Target, a BolA family transcriptional regulator from Enterobacterales: MKNSEIQKLLMTSLPLDKVYVDSDDNHHFKIVAIGEIFNKLNYVQKQQLIYQPLAKYISDQTIHAVSIKTYTPKEWSYNKKLM

Starting binder, a nanobody (VHH) of 126 residues: QVQLVESGGGLVQAGGSLRLSCAVSGRTSSIDIVGWFRQAPGKEREFVAGIDWSSGSSYVADSAKGRFTISRDNAKNSVYLQMDSLKPEDTALYYCAAFILPRSSSGRSSTLQKYWGQGTQVTVSS

Residues are numbered sequentially along each chain, not by an antibody convention. The site on the target spanned the helical residues K8, T12 and S13, the loop containing L14 and P15, and a further, mostly helical surface running from E36 to Q52. The nanobody met the first two regions mainly with framework residues, including F37, E44, R45 and F47, and the third with its CDR loops. All structures were computed, and every effect on binding described here came from a calculated assessment of the interface rather than from an experiment.

## Mutant 1: S109R

The swap S109R lengthened a CDR3 residue that had no persistent contact with the target. It was predicted to be neutral, and the starting design remained the running best. The arginine found no lasting partner either, although the binder's E44 gained a contact with the target's T12. The position probably contributed little to the interface.

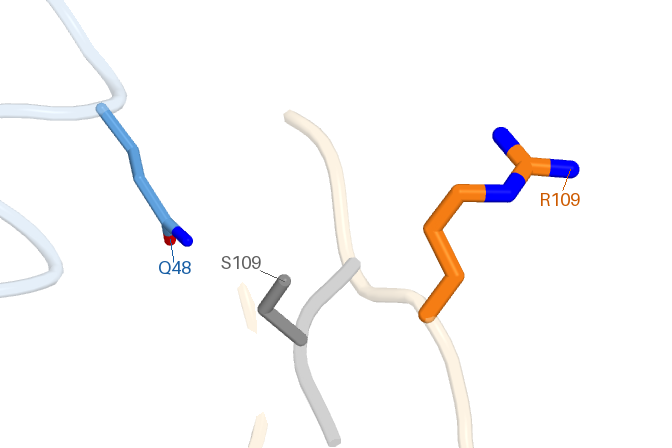
The S109R swap near target Q48, with the old side chain in gray, the new one in orange and target residues in blue. Throughout, dashed lines are the polar contacts of just the one model drawn; the text counts only contacts that most of the models share.

## Mutant 2: L101N

In CDR3, L101 lay against the target's I37, K40 and L41 before being exchanged for asparagine. The mutant ranked far worse than the running best. No reliable pose emerged, so its contacts could not be read. A polar amide was presumably a poor match for a patch formed by hydrophobic side chains and the aliphatic stem of a lysine.

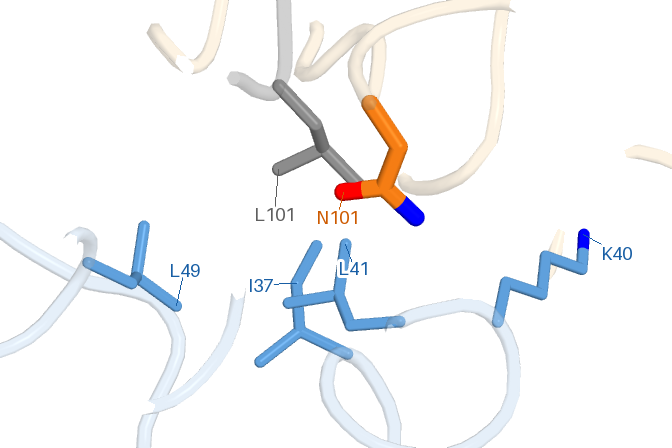
The L101N swap with target I37, K40, L41 and L49.

## Mutant 3: D52S

D52S removed a CDR2 carboxylate that rested against the target's K40 and formed a salt bridge with it. Predicted binding was essentially unchanged, and the swap was not kept. The serine only grazed K40. The salt bridge therefore seemed dispensable in this design, perhaps because an exposed ion pair gains little over the same charges solvated by water.

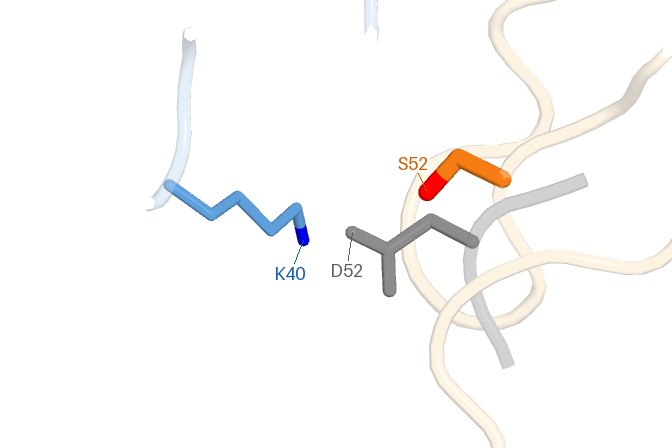
The D52S swap beside target K40.

## Mutant 4: Y59R

Y59, in CDR2, leaned on the target's E36, and Y59R put a long, positively charged side chain in its place. This was predicted to weaken binding and was discarded. The mutant could not be placed on the target with confidence, which left the cause uncertain. A neighbouring acidic residue was evidently not enough to make arginine favorable.

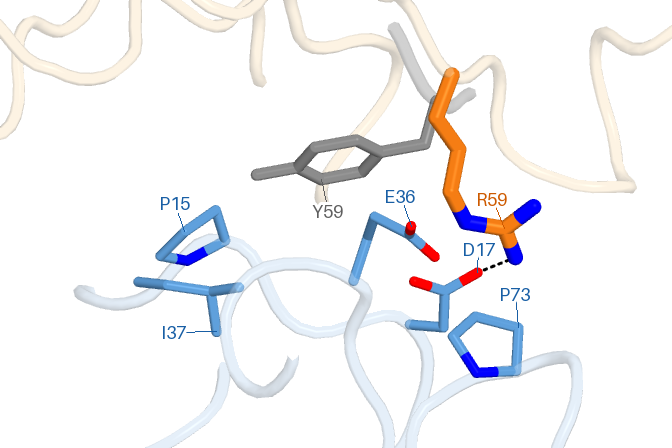
The Y59R swap with target P15, D17, E36, I37 and P73.

## Mutant 5: S110G

S110G stripped the side chain from a CDR3 serine that made only marginal contact with the target's Q48. The mutant ranked level with the starting design, which stayed the running best. Glycine brushed Q48 just as lightly, suggesting that the serine hydroxyl had been adding little.

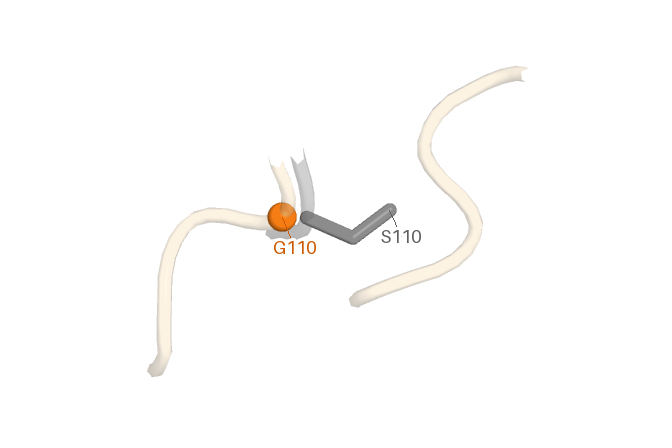
The S110G swap, with no target residue close enough to be drawn.

## Mutant 6: T111Q

The neighbouring CDR3 residue, T111, just reached the target's Q52 and was replaced by glutamine. No appreciable effect on binding was predicted, and threonine was retained. The longer side chain did settle against Q52, but contact between flexible polar groups may have been worth too little to offset their loss of freedom.

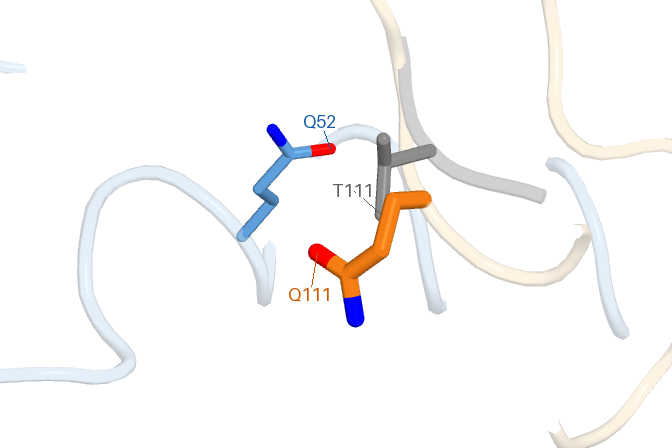
The T111Q swap beside target Q52.

## Mutant 7: L101V

L101V placed a shorter, β-branched side chain where the CDR3 leucine touched the target's I37, K40 and L41. The swap was predicted to stabilize the complex, and this mutant became the running best. Valine kept only the contact with L41, while elsewhere the binder's F47 gained a contact with the target's L16, and its Y59 with the target's D17. Unlike asparagine, valine preserved the nonpolar character of the position, and its smaller size may have let the nanobody seat itself more closely elsewhere.

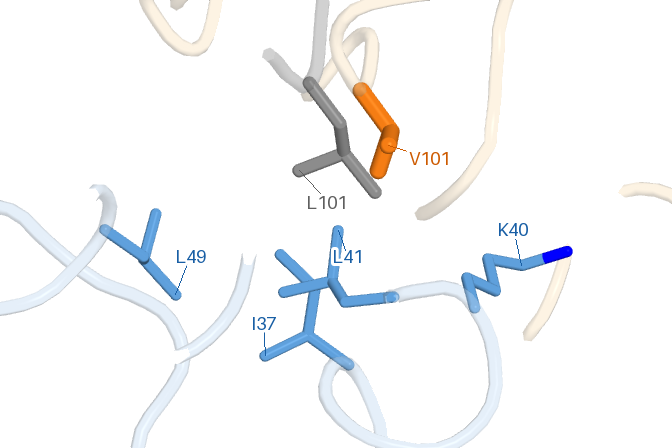
The L101V swap with target I37, K40, L41 and L49.

## Mutant 8: K114Q

K114 of CDR3 had only glancing contact with the target's S13 and L14, and K114Q removed its charge. The mutant ranked worse than the running best and was dropped. The glutamine formed a hydrogen bond to the backbone of S13, so the contacts did not explain the result. One possibility was that the lysine's charge had interacted favorably with the end of the target's nearby helix.

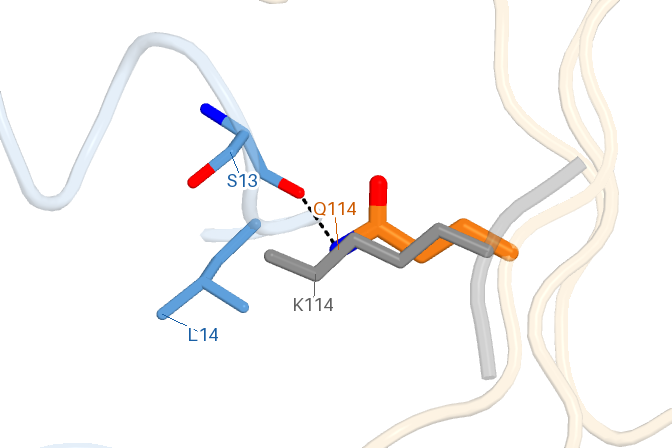
The K114Q swap with target S13 and L14.

## Mutant 9: D52N

In the running best, the binder's D52 still lay against the target's K40 and formed a salt bridge with it. D52N, which kept the shape but removed the charge, was predicted to be strongly deleterious. No dependable model of the complex was obtained. Loss of the salt bridge alone was an insufficient explanation, since serine had been tolerated here. The amide may have been specifically unsuitable, or the position may have become more sensitive after L101V.

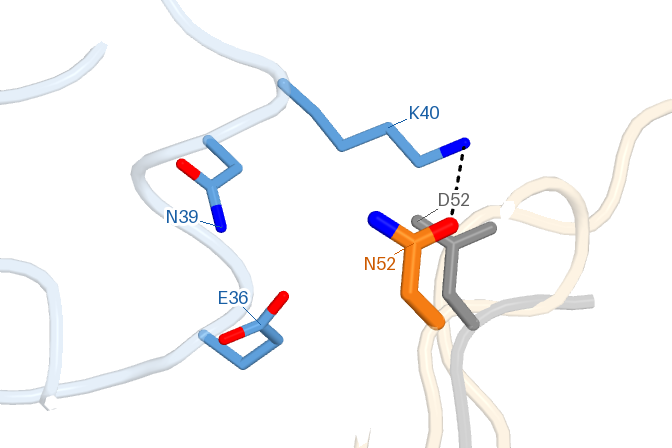
The D52N swap with target E36, N39 and K40.

## Mutant 10: Y59A

By this stage the binder's Y59 hydrogen-bonded to the target's D17 and lay against D17, E36 and P73. Y59A cut it back to a methyl group. Binding was predicted to strengthen, and the swap joined L101V in the running best.

Alanine retained contact with D17. The binder's I33 now reached the target's E36, its S57 hydrogen-bonded to the same glutamate, and its R45 made a backbone hydrogen bond to the target's T12, while the contact between binder E44 and target K8 was lost. Removing the ring plausibly allowed a closer approach to E36, a reading consistent with the poor showing of the bulky arginine.

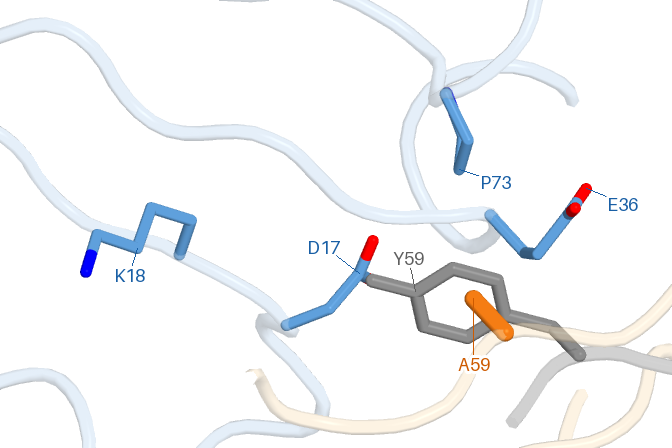
The Y59A swap with target D17, K18, E36 and P73.

## Mutant 11: S110T

S110T added a methyl group to the CDR3 serine at the edge of the target's Q48. The prediction was neutral, leaving the running best as it was. Threonine made only slight contact, now with the target's Q45. Like serine and glycine, it appeared too short to engage this surface.

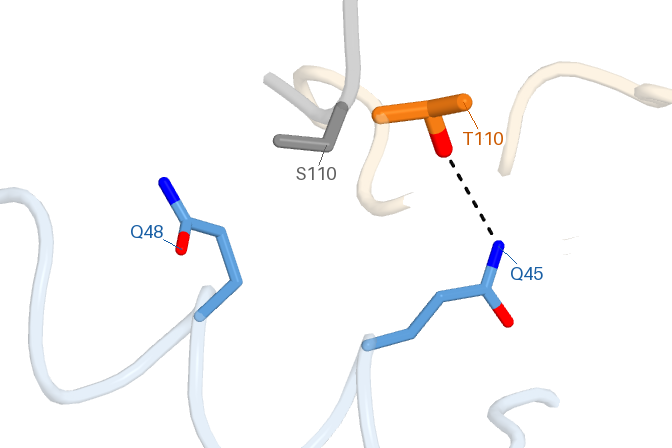
The S110T swap with target Q45 and Q48.

## Mutant 12: S110F

The same serine, still only skimming the target's Q48, was exchanged for phenylalanine. This mutant ranked better and took over as the running best, carrying L101V, Y59A and S110F. The ring nestled against the target's L41, Q45, Q48 and L49. It probably helped by covering the leucines and the aliphatic parts of the glutamines, a surface that the small residues had left largely unused.

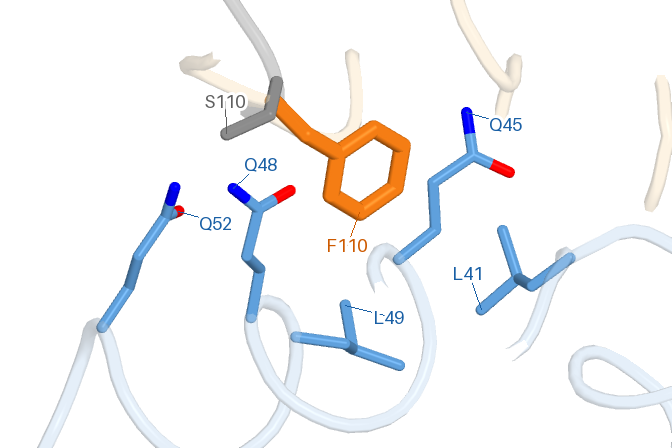
The S110F swap with target L41, Q45, Q48, L49 and Q52.

## Mutant 13: S57D

S57D introduced a carboxylate where a CDR2 serine hydrogen-bonded to the target's E36. The complex was predicted to be about as stable as before, and the swap was not adopted. The hydrogen bond gave way to a close approach of like charges. The contacts did not reveal why this was tolerated, although exposure to solvent could have screened the repulsion.

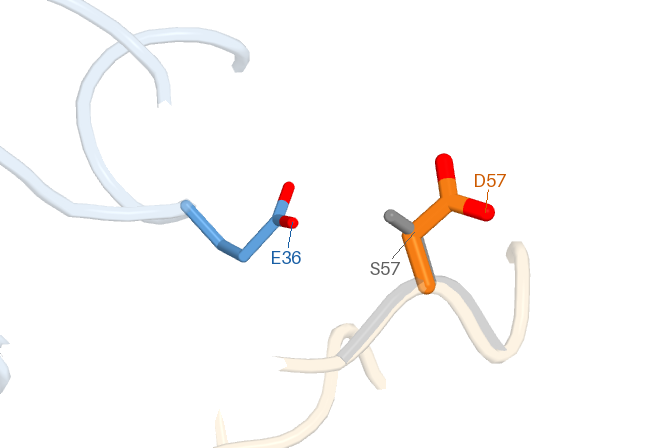
The S57D swap beside target E36.

## Mutant 14: F110Q

F110Q replaced the CDR3 ring that covered the target's L41, Q45, Q48 and L49 with a polar side chain. It was predicted to destabilize the complex, so phenylalanine stayed. Glutamine held no consistent contact with the target, and the binder's A59 lost contacts with the target's D17 and P73. Length alone thus seemed inadequate at position 110, where a broad nonpolar face was the likelier source of the benefit.

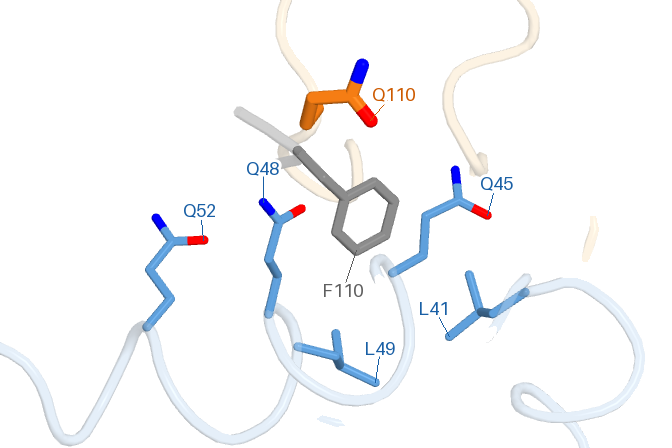
The F110Q swap with target L41, Q45, Q48, L49 and Q52.

## Mutant 15: S58D

S58, in CDR2, was only loosely in touch with the target's E36 and was changed to aspartate. The mutant ranked neither better nor worse, and the running best was unchanged. The aspartate remained equally peripheral to E36, which probably kept its charge from mattering.

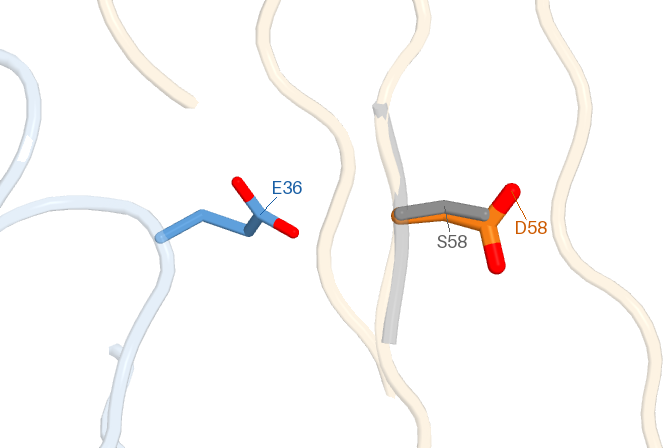
The S58D swap near target E36.

## Mutant 16: F99M

F99 of CDR3 rested on the target's P15, and F99M substituted a flexible hydrophobic chain for its ring. The swap was predicted to weaken binding greatly and was rejected. Methionine still touched P15, but the binder's I33 lost its contact with that proline, and its W116 lost contact with the target's S13. Aromatic rings stack well on proline, and the rigid phenylalanine may also have organized the surrounding binder side chains.

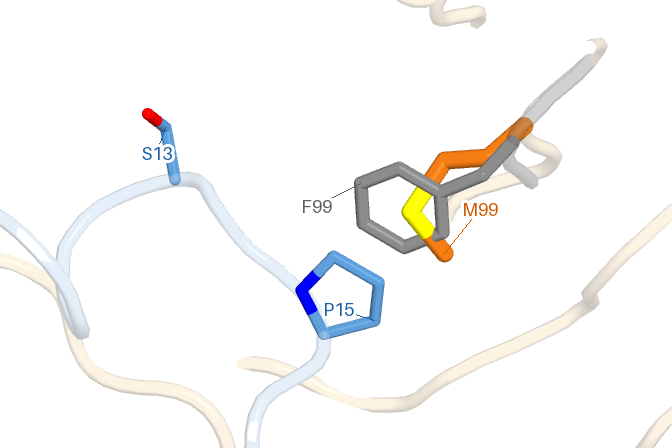
The F99M swap with target S13 and P15.

## What the predictions favored

The best design overall was mutant 12, which combined Y59A, L101V and S110F: QVQLVESGGGLVQAGGSLRLSCAVSGRTSSIDIVGWFRQAPGKEREFVAGIDWSSGSSAVADSAKGRFTISRDNAKNSVYLQMDSLKPEDTALYYCAAFIVPRSSSGRSFTLQKYWGQGTQVTVSS

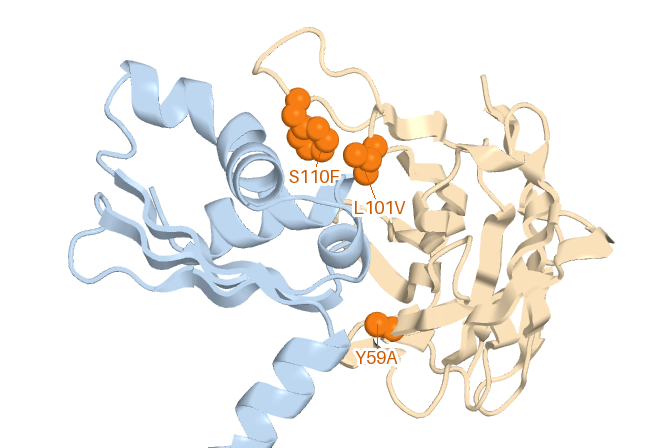
The whole final complex, with the target in pale blue, the binder in pale orange and the side chains that differ from the start as orange spheres.

This design ranked far better than the start, and its interface was modelled with confidence. The target's T12 to D17 stretch was held by the binder's I33, F37, R45, F47, F99 and W116, while its L41 and L49 were covered by the binder's V101, F110 and L112. Binder D52 and D62 formed salt bridges with target K40 and K18, respectively. Of these binder positions, only 52, 99, 101 and 110 were varied, so the importance of the others rested on their modelled contacts alone.

The predictions favored a binder with an aromatic ring at position 99 over the target's P15, a compact hydrophobic residue at 101 against L41, and a large nonpolar ring at 110 across L41, Q45, Q48 and L49. They also favored a small side chain at 59, near the target's D17, and retention of lysine at 114. Position 52 accepted aspartate or, in the starting design, serine, while the swaps tried at 57, 58, 109 and 111 made little difference. The choices to avoid, by the same predictions, were polar amides at 52, 101, 110 and 114, arginine at 59, and methionine in place of the ring at 99.